User: The target is the type II restriction enzyme HphI from Neisseriaceae, possibly just one domain of it: MRLLVASHIKPWCKSNNEERLDGHNGFMFAPHIDALFDNGYISFDDEGKILISPQLGEKDRNAFNIDIDIKLTELPEKTKYYLKYHRDYIYIHN

The starting design is a 64-residue minibinder: GPDVRVTVEPVDDVDVPPGRAPFKPGPDEHTIILEFALDGVRYRATVYAENPDPFDRVLVPVRQ

Backbone model:
Amino acid sequence: MRLLVASHIKPWCKSNNEERLDGHNGFMFAPHIDALFDNGYISFDDEGKILISPQLGEKDRNAFNIDIDIKLTELPEKTKYYLKYHRDYIYIHN
Amino acid sequence: GPDVRVTVEPVDDVDVPPGRAPFKPGPDEHTIILEFALDGVRYRATVYAENPDPFDRVLVPVRQ
């Protein structure tokens, strides 16, 4: 059995009603990846390449078993809109 | 939790949406449909909540 998390890209509490119901405002992640994403330790660029925060050091990356080769494919433009919010307001740049 | 019910089934009629847009509207305000792929298999999950405000994060157990 595998456990996945369906989670909003732009946080539910920051989203208006339209954004909360927008199918493009979500990802299916493994639970540990979702936890990192929700807490700003990872995000993704417009090509779907993983971004890893400087606050998540190499030891922690190994402990969470992050596959640095993760690449999301076929991102819709509406999903990129939500991802930009995540990069700008959730992701820890420094 | 007990206020959210999730059923998951493998499907062959789902076109995984352009990119990774898993959320689909269900038949009413209490239901959300998730469509996704895992390990090359496509799935549909039906998520029912008596209080629809808790759709922020949904745990989806998948039996392969």

Where do they meet?

Expert: Binder V58, V60 and V62 pair through their backbones with the target strand at A6, L4 and R2. Binder F23, L34, F36 and L38 cover that strand and nearby target G26 and M28. Binder R57 forms salt bridges with target D34 and D38, and binder D56 lies against target W12. All structures and effects on binding here are computed, not measured.

User: With the starting design as the reference, what does L38F do?

Expert: It underperforms in silico. The binder's phenylalanine rests on target R2 and L4, as leucine does, but binder D39 loses its salt bridge to R2 and binder R20 leaves target F27. The ring may disturb its neighbors without finding new partners.

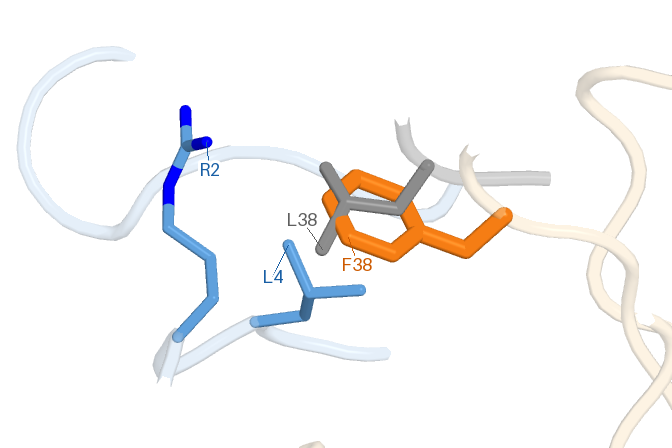
Binder L38F beside target R2 and L4, with the old side chain gray, the new one orange and target residues blue. In every panel, a dashed line is a polar contact in that particular model; the description keeps to bonds found in a majority of the models.

User: And V62Q?

Expert: This design underperforms by a wide margin, with no reliable placement on the target. Binder V62 hydrogen-bonds through its backbone to target R2. Glutamine could too, so valine's preference for strand geometry may be what matters.

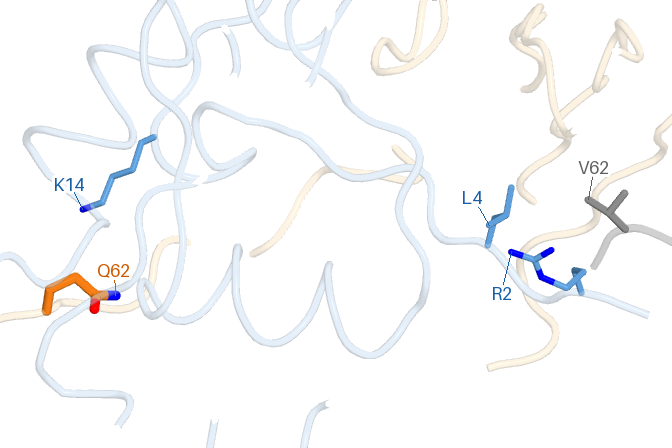
V62Q laid onto the reference pose, with target R2, L4 and K14.

User: What about F36M?

Expert: It also falls far below the reference in silico, and its pose is uncertain. Binder F36 bridges target L4 and M28, a hydrophobic patch that flexible methionine probably fills less well than a rigid ring.

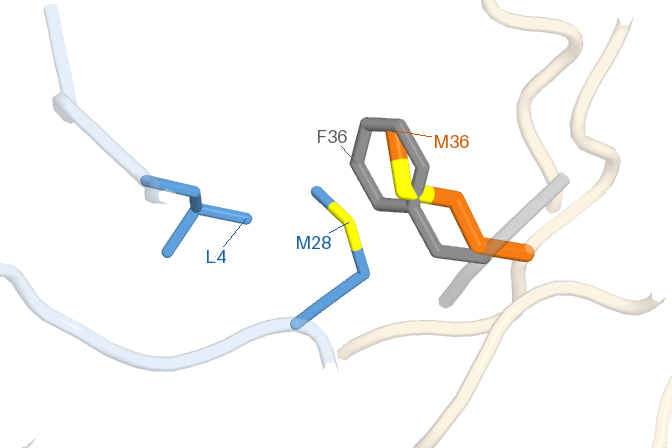
F36M laid onto the reference pose, with target L4 and M28.

User: How does R20L fare?

Expert: It outperforms in silico and becomes the reference. In this binder loop, arginine touches target F27, whereas leucine reaches both F27 and P76, nonpolar partners that plausibly suit an uncharged side chain. Binder L59 also gains target L3, though binder D56 loses a hydrogen bond to target H8.

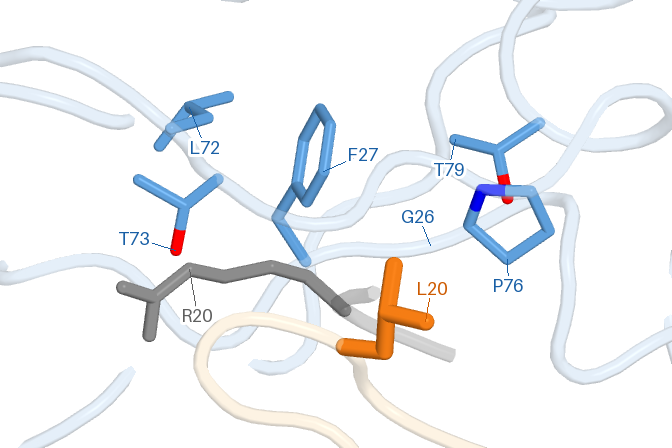
R20L with target F27, P76 and their neighbors.

User: What does L38F do on this background?

Expert: Again it underperforms. Position 38 keeps target R2 and L4, and binder V60 and V62 gain packing on L4, but the salt bridge from binder D39 to R2 disappears once more.

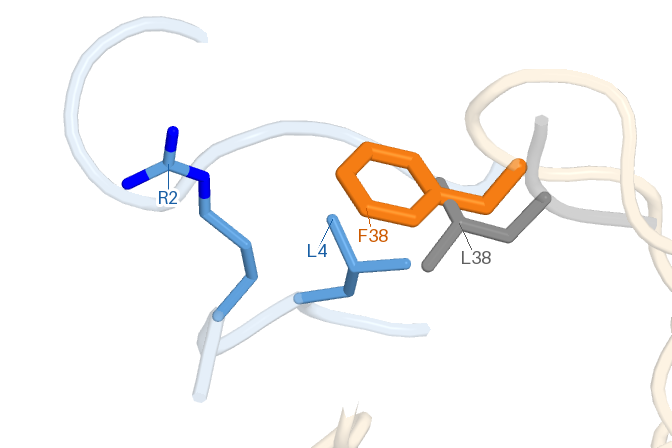
L38F with target R2 and L4.

User: What about P22L, F23K, L34I and V62L together?

Expert: The design underperforms heavily. Binder F23 spreads over target A6, H8, N25 and G26, while lysine offers only a hydrogen bond to H8. Binder L22 settles against target G23, I34 keeps target A6, and L62 keeps the backbone pairing. Losing the ring is a plausible cause, but no substitution is isolated.

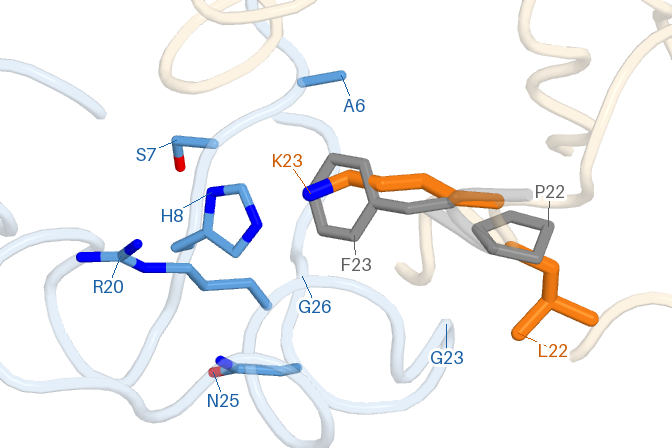
F23K and P22L with target A6, H8, G23, N25 and G26.

User: And P22R alone?

Expert: That outperforms in silico, so the reference now carries R20L and P22R. Proline only grazes target G23, whereas arginine lies against it. New backbone hydrogen bonds join binder G19 to target M28 and binder F23 to target G23, although binder F36 loses target L4. With no salt bridge appearing, the benefit may come from freeing the backbone of proline's constraint.

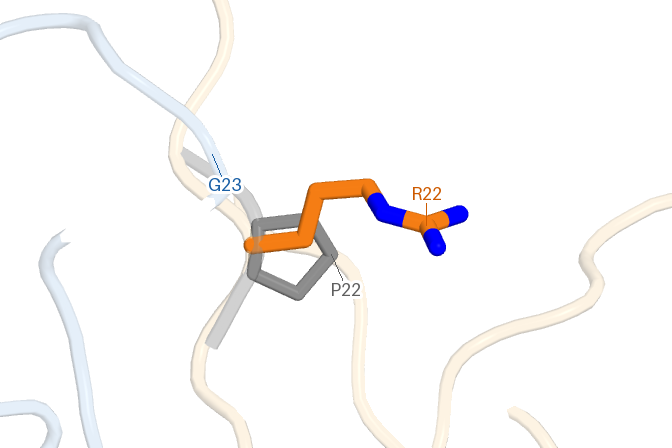
P22R with target G23.

User: Does H30N matter?

Expert: It performs about level with the reference and is not kept. Neither histidine nor asparagine in this binder loop makes lasting contact with the target.

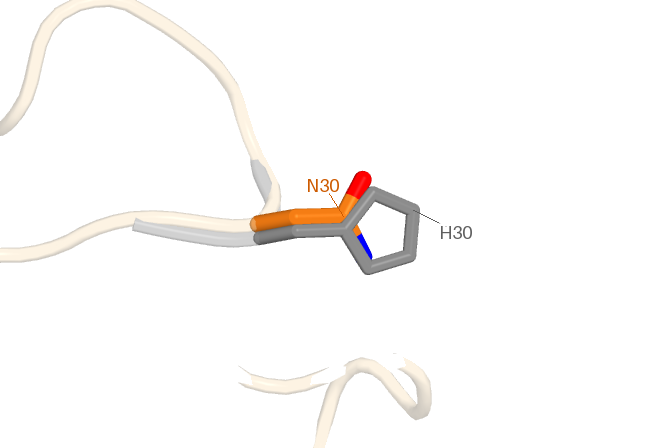
H30N, with no target residue near enough to draw.

User: What happens with F23E?

Expert: The design underperforms sharply. The binder's ring covers target A6, H8, L21, N25 and G26, while glutamate merely brushes the area and loses the backbone bond to target G23. Binder A21, R22 and P25 lose contacts too, suggesting that the ring anchors this whole segment.

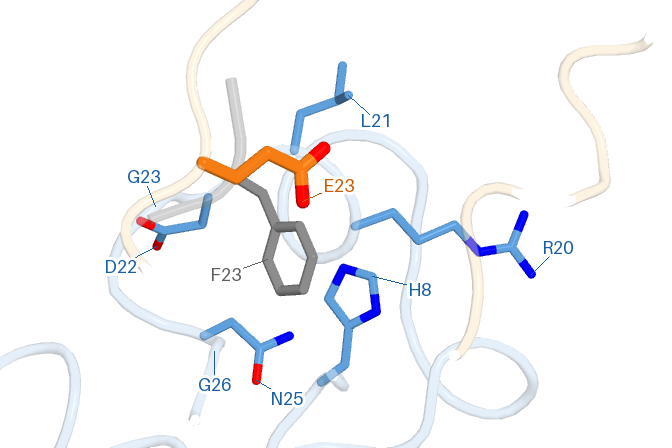
F23E with target H8, R20, L21 and G23.

User: How about L20V, A21N, D56E and L59V?

Expert: Together they underperform by a long way. Binder V20 keeps target P76 but loses F27, and N21 gives up target A6 and the backbone bond to G26. Binder E56 still touches target W12 but lacks aspartate's hydrogen bonds, while V59 hardly reaches target L3. The blame cannot be divided among them.

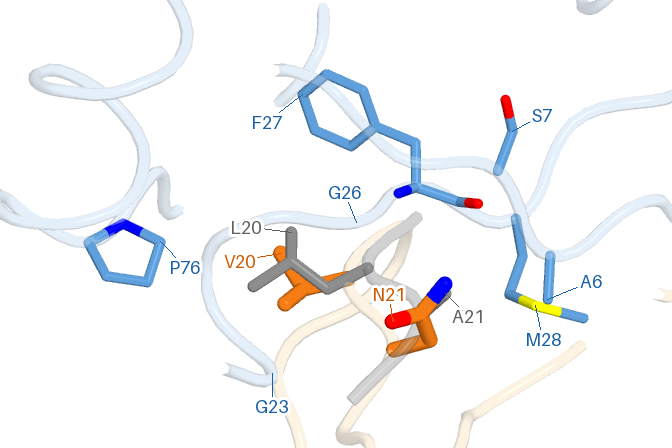
A21N and L20V with target G26, F27, M28 and P76.

User: And A21S by itself?

Expert: Even this small substitution greatly underperforms in silico. Binder A21 nestles among target A6, G26, F27 and M28. Serine hydrogen-bonds to the F27 backbone and keeps M28, but loses the other packing and the backbone bond to G26. Like asparagine, it seems to trade a snug fit for a less useful polar contact.

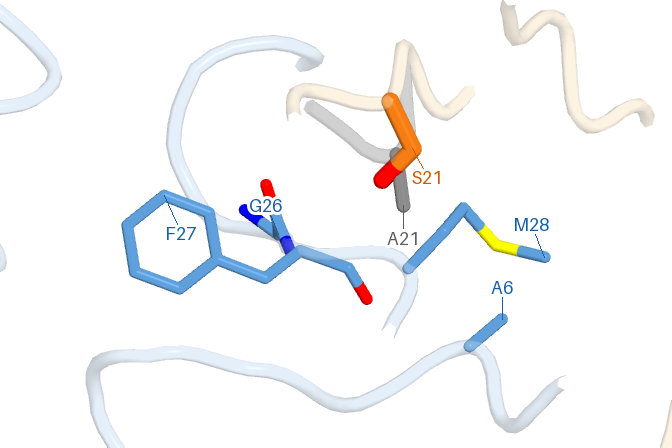
A21S with target A6, G26, F27 and M28.

User: What does D56T do?

Expert: It underperforms. Binder D56 hydrogen-bonds to target H8 through its backbone and to the target W12 backbone through its side chain. Threonine, like glutamate, retains only packing on W12, so the network probably depends on aspartate's particular shape.

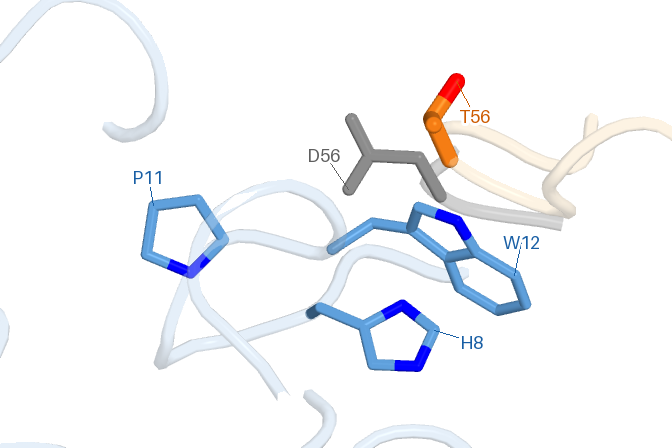
D56T with target H8, P11 and W12.

User: What about A21V, R22P, E29P and P61A?

Expert: In silico, this combination underperforms severely. Binder V21 keeps target F27 and M28 but loses A6 and G26, and restoring proline at 22 coincides with losing both backbone bonds gained with P22R. Binder position 29 stays off the target, and A61 still touches target M1. Positions 21 and 22 are the likeliest causes, though neither is isolated here.

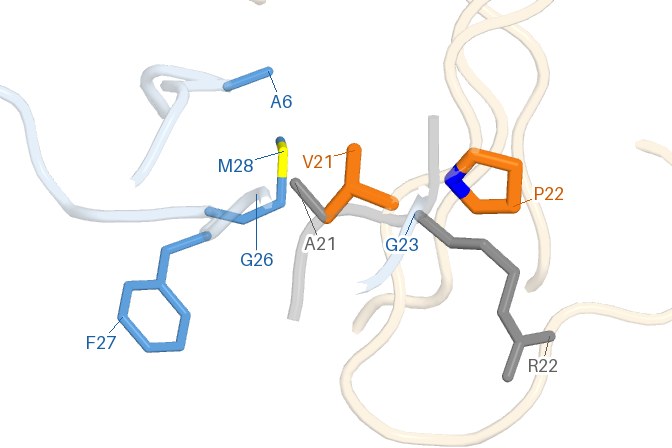
A21V and R22P with target A6, G23, G26, F27 and M28.

User: And R57N, V60D, P61D and Q64D?

Expert: The design drastically underperforms, and no dependable pose emerges. Binder R57 can no longer offer salt bridges to target D34 and D38, and a charge replaces binder V60 beside hydrophobic target M28. Binder P61 and Q64 originally touch target M1 and graze R2, respectively. Either of the first two substitutions could be costly, but their effects are not separated.

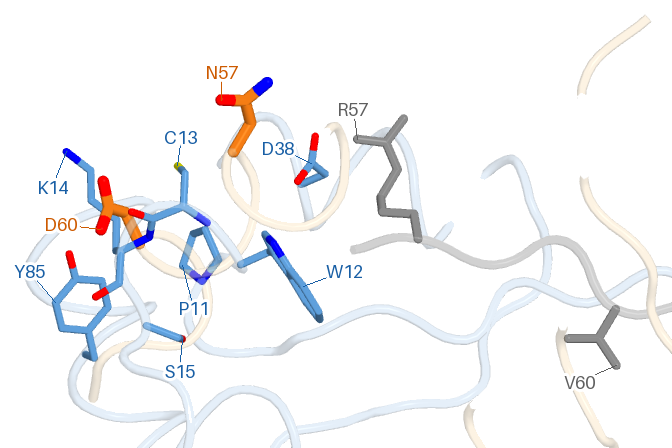
R57N and V60D laid onto the reference pose, with target W12, K14 and D38.

User: How do H30N, L38F, R42T and N51D fare together?

Expert: They outperform in silico, and all four enter the reference. Binder F38 keeps target R2 and L4, again at the cost of the binder D39 salt bridge, and binder D56 now sits near the like-charged target D38. Binder positions 30, 42 and 51 have no persistent target contact before or after. The contacts do not explain the gain, and no single substitution can take the credit.

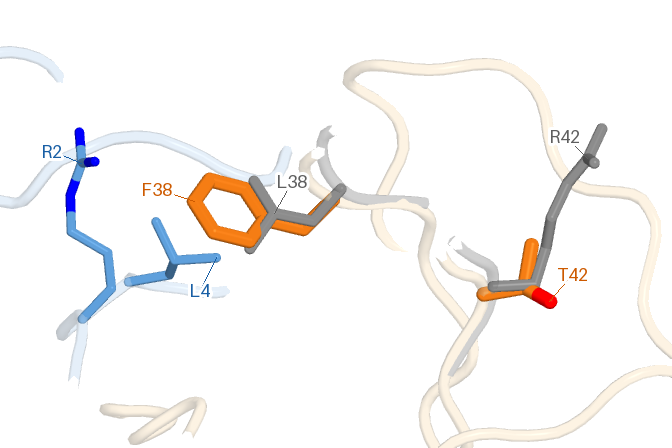
L38F and R42T with target R2 and L4.

User: And P54D?

Expert: It outperforms the reference and is kept. Neither residue at this binder helix position steadily touches the target, but neighboring binder D53 gains a hydrogen bond to target W12, while binder L59 loses target L3. The effect is probably indirect, perhaps a small adjustment of the helix.

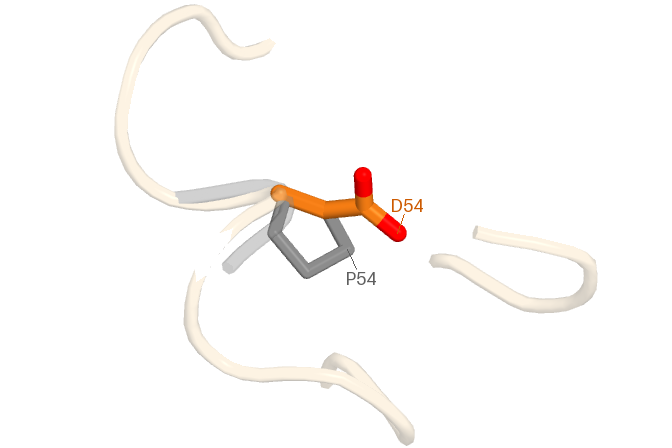
P54D, with no target residue near enough to draw.

User: Which design is best overall?

Expert: That last one, carrying R20L, P22R, H30N, L38F, R42T, N51D and P54D. It far outperforms the start in silico, with a confidently predicted interface: GPDVRVTVEPVDDVDVPPGLARFKPGPDENTIILEFAFDGVTYRATVYAEDPDDFDRVLVPVRQ

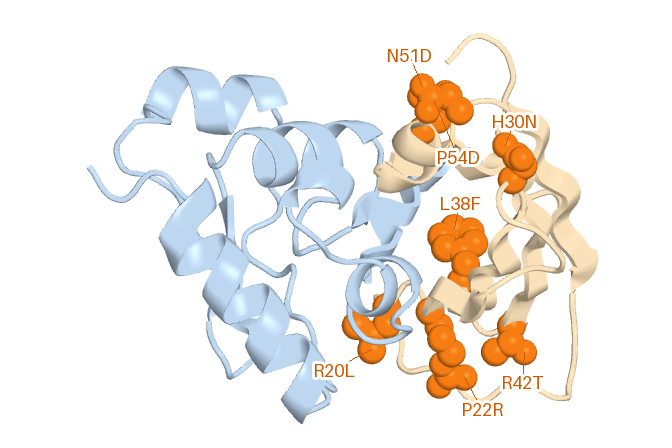
The final complex, target pale blue and binder pale orange, with side chains that differ from the start as orange spheres.

User: So what does this target want from a binder?

Expert: The predictions favor a strand paired with target R2, L4 and A6, with valine at binder 62, backed by phenylalanine at binder 36 against target M28. They favor leucine at binder 20 against target F27 and P76, a compact alanine at 21, arginine over proline at 22, and an aromatic ring at 23 over target A6, H8 and G26.

At the polar end, they favor aspartate at binder 56 for target H8 and W12, and aspartate over proline at binder 54. Binder R57 facing target D34 and D38, and a nonpolar binder 60, look worth keeping, though they are only changed in combination.

The predictions disfavor larger or polar residues at binder 21, charges at 23, methionine at 36, glutamine at 62, and substitutions that break the hydrogen bonds at 56. Phenylalanine at binder 38 underperforms as a lone substitution, so its presence in the best design is no reason to copy it.